Designing a nanobody against 7,8-dihydroneopterin aldolase

How does a protein grip a surface where leucines lie among glutamines, serines and glutamates? It has to cover the nonpolar groups while offering partners to any polar groups it takes out of water. That is the problem posed by a largely helical site on our target, 7,8-dihydroneopterin aldolase from a Chlamydiota bacterium.

Target sequence: MRGIIKIADLKVRCTIGVSSEEREKEQELSIDLDLESNFSKCVTTDAIEDAINYDEVIQLVRQTALSKPFRLLETFASELLHALFESFPVSWAKITVKKPALCAAIELERRR

Starting nanobody: QVQLQESGGGLVQAGGSLRLSCAASGNTRNILVMGWYRQAPGKEREFVASIISLGHTYYADSVKGRFTISRDNAKNTVYLQMNSLKPEDTAVYYCAVVGGIDEPTYTTKRYWGQGTQVTVSS

In silico complex, binder last:
Amino acid sequence: MRGIIKIADLKVRCTIGVSSEEREKEQELSIDLDLESNFSKCVTTDAIEDAINYDEVIQLVRQTALSKPFRLLETFASELLHALFESFPVSWAKITVKKPALCAAIELERRR
Amino acid sequence: QVQLQESGGGLVQAGGSLRLSCAASGNTRNILVMGWYRQAPGKEREFVASIISLGHTYYADSVKGRFTISRDNAKNTVYLQMNSLKPEDTAVYYCAVVGGIDEPTYTTKRYWGQGTQVTVSS
């Protein structure tokens, strides 16, 4: 049984921007995630150990945003996708990163 | 409040190695990221390497393959193993830590060490 976990409007603080001035201050980003995985075991066992833990996903997103200064949203999204695929049994993922202050967003997806 | 104690800097010949350490103390319960920045004279402070509490590591392109970051979670200590050092690596190296200040919010604070000098002679 394949399913999609959706996390919408996740707010994170990130040091991001092309200029060094922009990177001196944290900025708020809004993140949407779609994560495809196999639900067959967790729907049978009803055990958190057999599911992708939403809290762990959220912590990984937040820590990745804080891991280093980023210039581009594309670079942050790429690093986050890499970390998600390494950390969770995800077969496909889509990430949308929104920078509300500029009314701009990027969307990146990857299949395993 | 988080206090940072750096050690391990010094003078080394090109091609040599150094290991930096940074121990975090105080309110260390919510440390999210530990890492290193450096600043050479007349230049802006630049990112070197970091490790997040979940274990993923990140490196600046200029140090990939030569530097290795690691963490001892029990001691709240981060290490930077610097191999194949070049004169261009000469800088003051600063430990940096990002910690949560409000649970369960996403509010964070960045803490800086005093810096340790690394000098690589040719």

Numbering is sequential along each chain, with no antibody scheme applied. The binder's CDR2 loop lies against the target helices bearing Q63 and E86, its framework meets target K68 and P69, and its CDR3 reaches target E26, R62 and L66.

All structures and binding effects here are computed; none of these nanobodies has been made or assayed. Each variant is built from the incumbent, the best binder so far, and compared with it.

1. We begin with Y to F at position 58, where the tyrosine rests against target S67 and E79. The prediction is essentially unchanged, and the starting design stays. Phenylalanine keeps both contacts and adds target T64, while binder T108 loses its hydrogen bond to target E26. The tyrosine's hydroxyl appears dispensable.

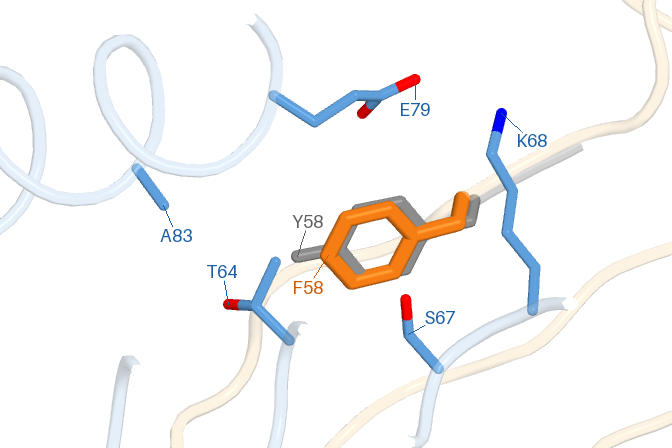
Y to F at position 58 near target T64, S67 and E79, with the old side chain gray, the new one orange and target residues blue. Dashes in these pictures mark polar contacts in a single prediction; the discussion ignores those that don't recur across predictions.

2. Next come S to P at position 50 and S to N at position 53. The first serine hydrogen-bonds to the backbone of target S67, the second to target Q63. The variant is predicted to bind far worse. No reliable bound arrangement emerges. Proline lacks a hydroxyl and constrains the backbone, a plausible cause, but the two effects cannot be separated.

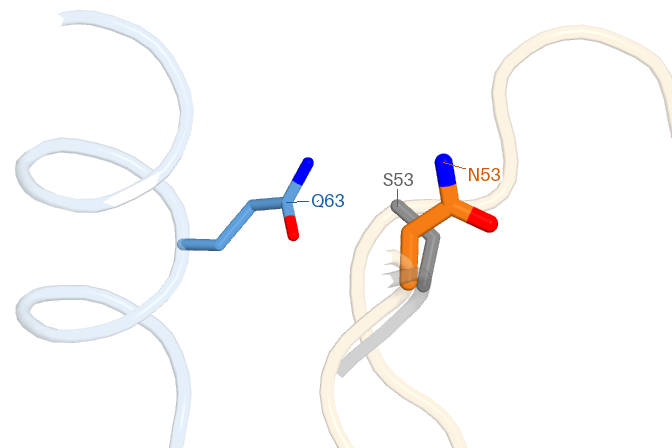
S to N at position 53, beside target Q63.

3. This variant pairs H to D at position 56 with Y to K at position 58. The histidine lies against target A83 and E86 and hydrogen-bonds to E86 and S87; the tyrosine meets target S67 and E79. The pair comes out behind in the prediction. Lysine forms a salt bridge with target E79, but aspartate only grazes A83, and binder T108 loses its hydrogen bond. A carboxylate near target E86 may cost more than the salt bridge returns.

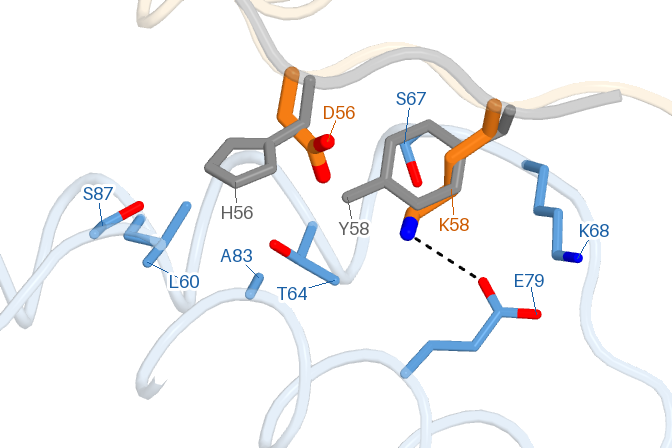
H to D at position 56 and Y to K at position 58, with target S67, E79, A83 and S87.

4. Consider S to T at position 50 with T to Q at position 108. The original residues hydrogen-bond to the target's S67 backbone and E26, respectively. These substitutions are predicted to destabilize the complex. Both bonds survive, and glutamine adds contacts with target R13 and L66, yet binder V33 and Y37 lose touch with target S67 and P69. Extra bulk may shift how the nanobody sits.

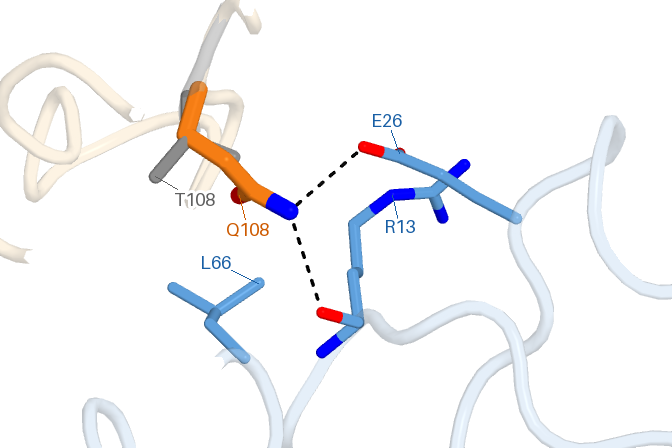
T to Q at position 108, with target R13, E26 and L66.

5. H to F at position 56 replaces the ring that hydrogen-bonds to target E86 and S87. Predicted binding is about level, so the incumbent stays. Phenylalanine makes neither bond but lies against target L60, A83 and E86; binder T108 again loses its bond. Nonpolar contact seems to compensate.

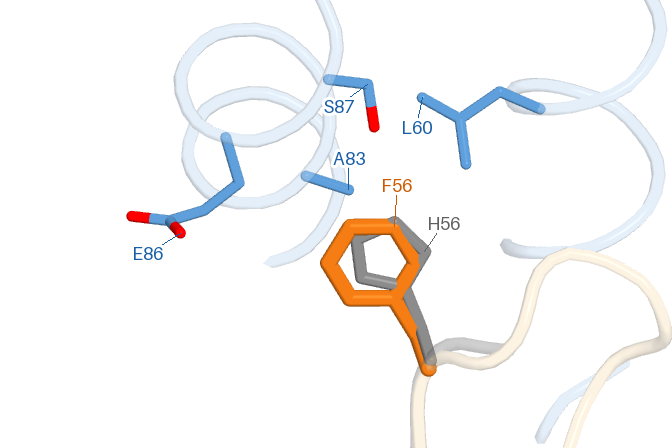
H to F at position 56, among target L60, A83, E86 and S87.

6. H to V at position 56 exchanges the same partner of target A83, E86 and S87 for a branched side chain. This variant is predicted to bind worse. Valine only brushes target L60, A83 and S87, and binder I52 loses contact with target S67. Valine is probably too short to pack as a ring does, and its side chain cannot hydrogen-bond.

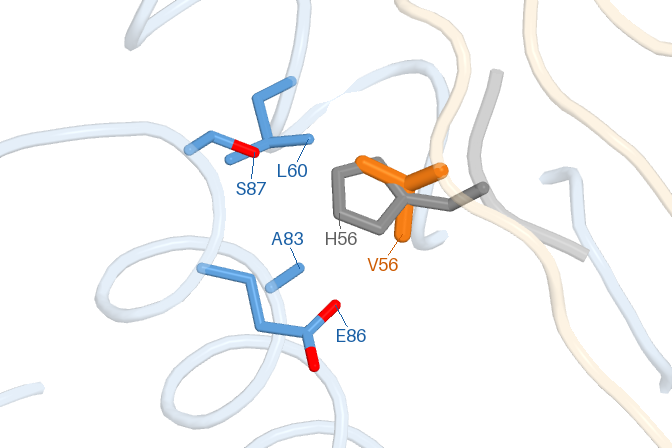
H to V at position 56, among target L60, A83, E86 and S87.

7. Now Y to F at position 58 accompanies G to L at position 100. The tyrosine touches target S67 and E79, while the CDR3 glycine has no persistent target contact. The variant comes out ahead in the prediction and becomes the incumbent, carrying both substitutions forward. Phenylalanine rests on target T64 and S67, leucine finds no lasting partner, and binder T108 loses its bond. Since phenylalanine alone is neutral, the leucine seems to matter, by itself or in combination. The contacts do not explain how.

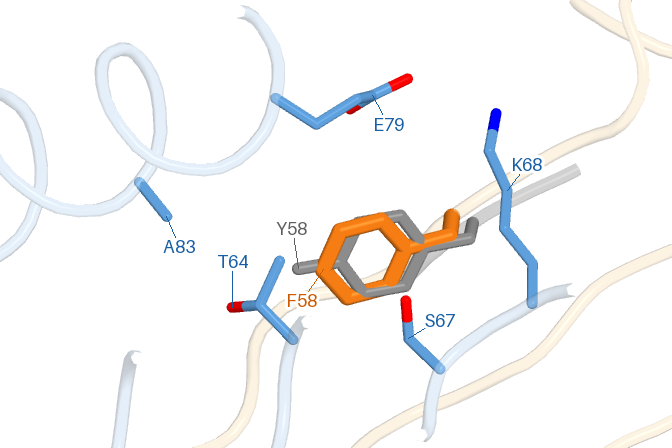
Y to F at position 58, with target T64, S67 and E79.

8. I to Y at position 52 alters a side chain nestled against target Q63 and S67. The predicted result is a large destabilization, and the binder can no longer be placed with confidence. The space beside this helix is probably too tight for a tyrosine ring.

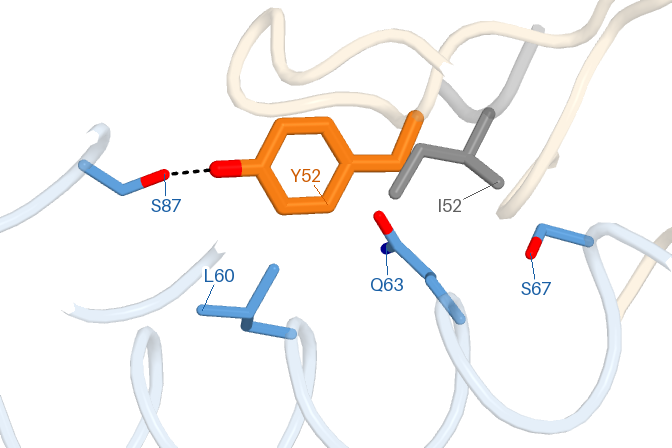
I to Y at position 52, with target L60, Q63, S67 and S87.

9. In CDR1, N to G at position 30 replaces a residue with no consistent target partner. The prediction hardly moves, and the incumbent is kept. Glycine also makes no lasting contact, which suggests that this side chain contributes little.

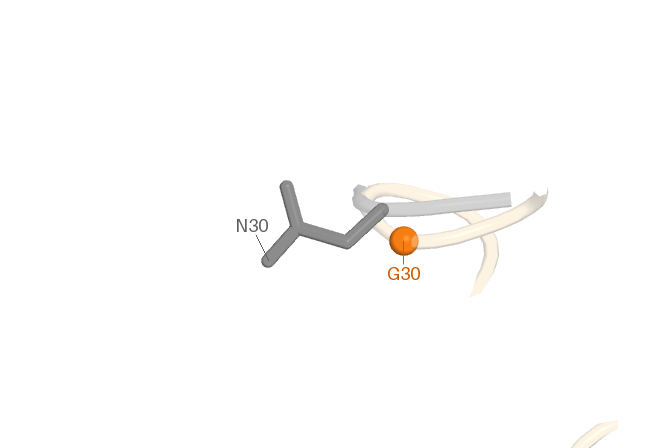
N to G at position 30, with no target residue near enough to draw.

10. S to Y at position 50 comes with T to N at position 105. The serine hydrogen-bonds to the backbone of target S67, and the threonine's own backbone bonds to target R13. The variant falls far behind in the prediction, leaving no trustworthy complex to inspect. Crowding at position 50 would fit variant 4 as well, although neither variant isolates it.

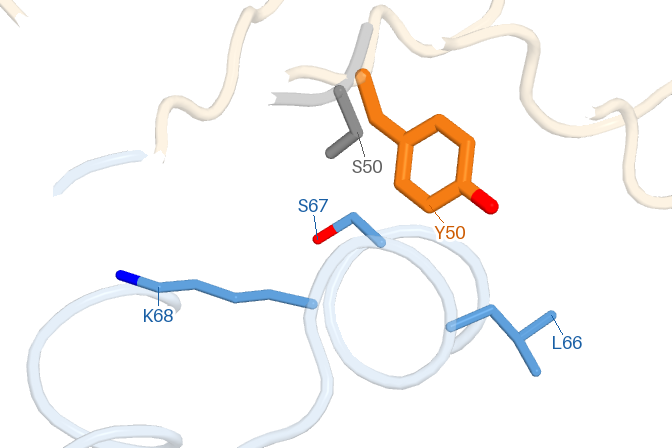
S to Y at position 50, with target L66, S67 and K68.

11. Take I to S at position 52 together with L to N at position 54. The isoleucine covers target Q63 and S67; the leucine covers target Q59, L60 and Q63, and its backbone bonds to Q63. Binding is predicted to be far worse. Serine gains a hydrogen bond to target Q63, but asparagine makes only glancing contact. Bonds from the binder's S53 backbone to target Q63, and from its H56 to target E86, also disappear. The two nonpolar side chains probably help seat the whole loop.

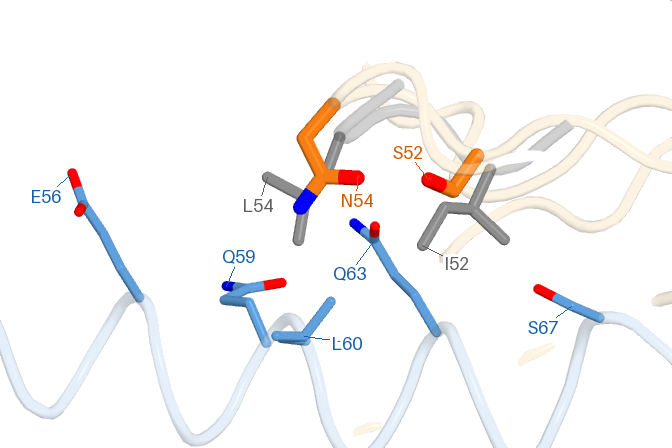
I to S at position 52 and L to N at position 54, with target Q59, L60, Q63 and S67.

12. Here L to Q at position 54 joins T to Y at position 107. The leucine lies across target Q59, L60 and Q63, and the threonine hydrogen-bonds to target R13. The combination is predicted to destabilize the complex. Glutamine still touches target L60 and bonds to the E56 backbone, but gives up Q59 and Q63. Tyrosine leans on target R13 without a hydrogen bond. Either exchange could be responsible.

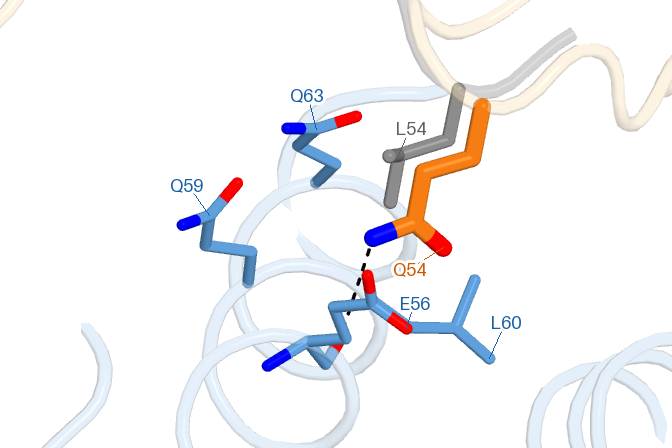
L to Q at position 54, with target E56, Q59, L60 and Q63.

13. The next pair is I to N at position 52 and T to E at position 108. In the incumbent, the isoleucine meets target Q63 and S67, while the threonine just skims target E26 and L66. This variant comes out far behind in the prediction. Asparagine retains only target Q63, and glutamate lies against nonpolar L66. Binder L54 and H56 each lose a hydrogen bond. As in variant 11, a polar residue at position 52 may unsettle CDR2, though the new charge could also contribute.

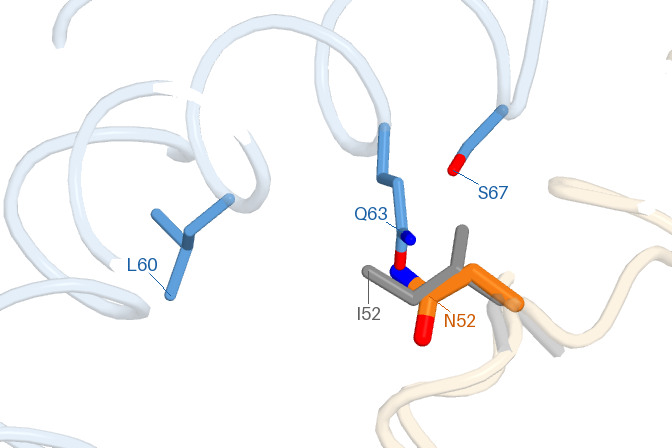
I to N at position 52, with target L60, Q63 and S67.

14. H to N at position 56 replaces a histidine that now touches target L60 and A83 and hydrogen-bonds to E86 and S87. The substitution is predicted to stabilize the complex, and this variant becomes the incumbent. Asparagine keeps both bonds without the ring's packing. A compact, neutral amide may satisfy these partners with less strain. The earlier results fit this reading: phenylalanine offers packing in place of the bonds, whereas valine and aspartate offer little of either.

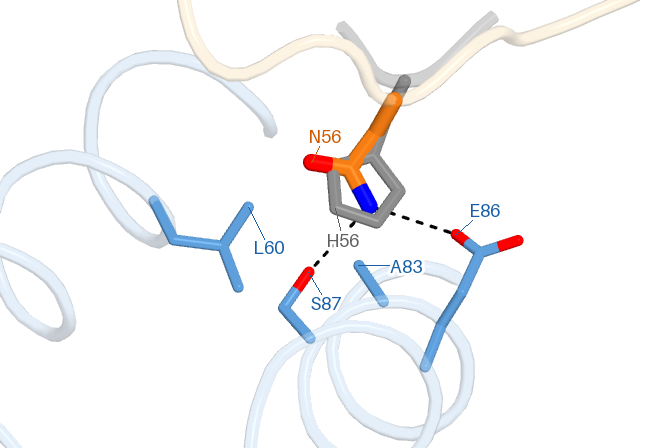
H to N at position 56, among target L60, A83, E86 and S87.

15. I to V at position 101 shortens a CDR3 residue that has no regular contact with the target. The variant roughly ties in the prediction and is not carried forward. Valine is equally unengaged, so the missing carbon probably matters little.

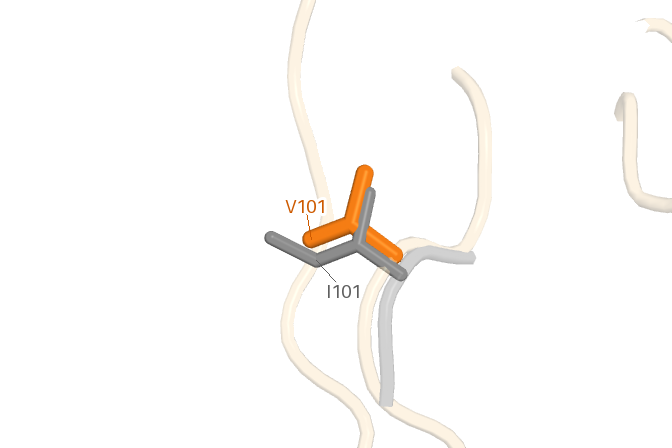
I to V at position 101, with no target residue near enough to draw.

16. F to L at position 58 replaces the ring resting on target T64 and S67. The resulting nanobody is predicted to bind worse. Leucine touches target K68 and E79 instead, binder I52 parts from target S67, and binder L54 loses its backbone bond to target Q63. A flat aromatic ring may hold the loop in place more effectively.

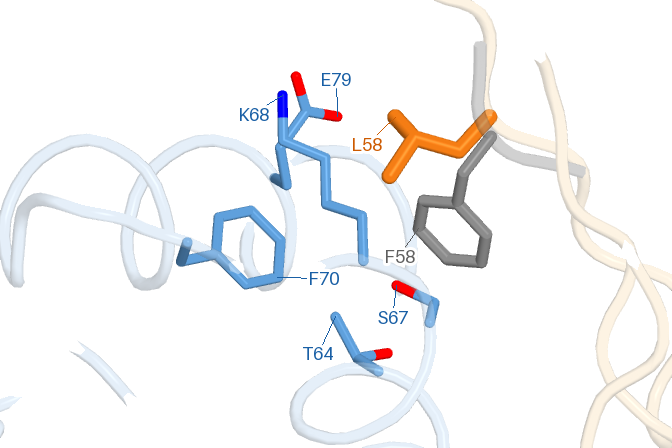
F to L at position 58, with target T64, S67, K68 and E79.

17. S to T at position 53 adds a methyl group to a residue that bonds to target Q63 through both backbone and side chain. Predicted binding stays about the same, and serine is retained. Threonine keeps only the backbone bond, suggesting that the side-chain bond is expendable.

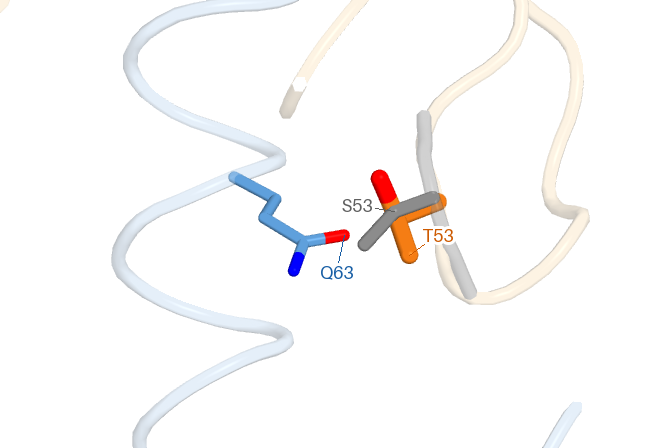
S to T at position 53, beside target Q63.

The best design is variant 14, which carries H to N at position 56, Y to F at position 58 and G to L at position 100. It is predicted to bind far better than the starting nanobody, and its interface is modelled with confidence.

Final sequence: QVQLQESGGGLVQAGGSLRLSCAASGNTRNILVMGWYRQAPGKEREFVASIISLGNTFYADSVKGRFTISRDNAKNTVYLQMNSLKPEDTAVYYCAVVGLIDEPTYTTKRYWGQGTQVTVSS

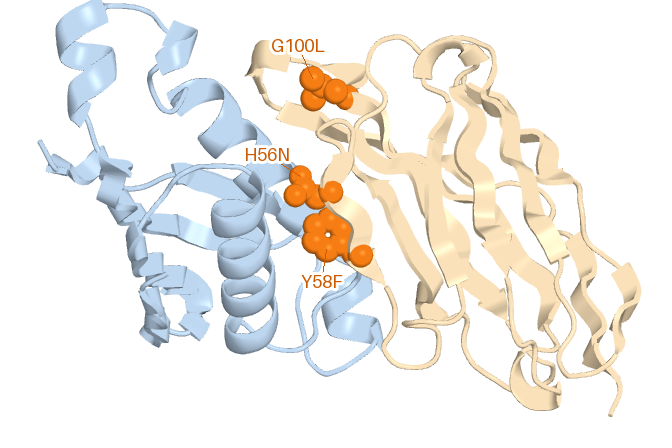
The final complex, with the target pale blue, the binder pale orange and the side chains that differ from the start as orange spheres.

What does this target want? The predictions favor a CDR2 fitted closely to its helices, with aliphatic side chains at binder positions 52 and 54 around target Q63 and an aromatic ring at position 58 against target S67. They prefer a neutral amide at position 56 for target E86 and S87, and accept serine or threonine at position 53. A small serine at position 50 looks safest, although that position is never varied alone. Around this core, binder V33, Y37 and F47 cover target L66 through P69, and the CDR3 backbone bonds to target R13. Leucine at position 100 is favored alongside binder F58, for reasons that remain unclear.

The predictions argue against bulk at position 52 and against valine at 56 or leucine at 58. Less certainly, because the evidence comes from paired substitutions, they disfavor polar residues at 52 and 54 and charges at 56 and 58. In these models, a new hydrogen bond or salt bridge does not make up for disturbed packing around it.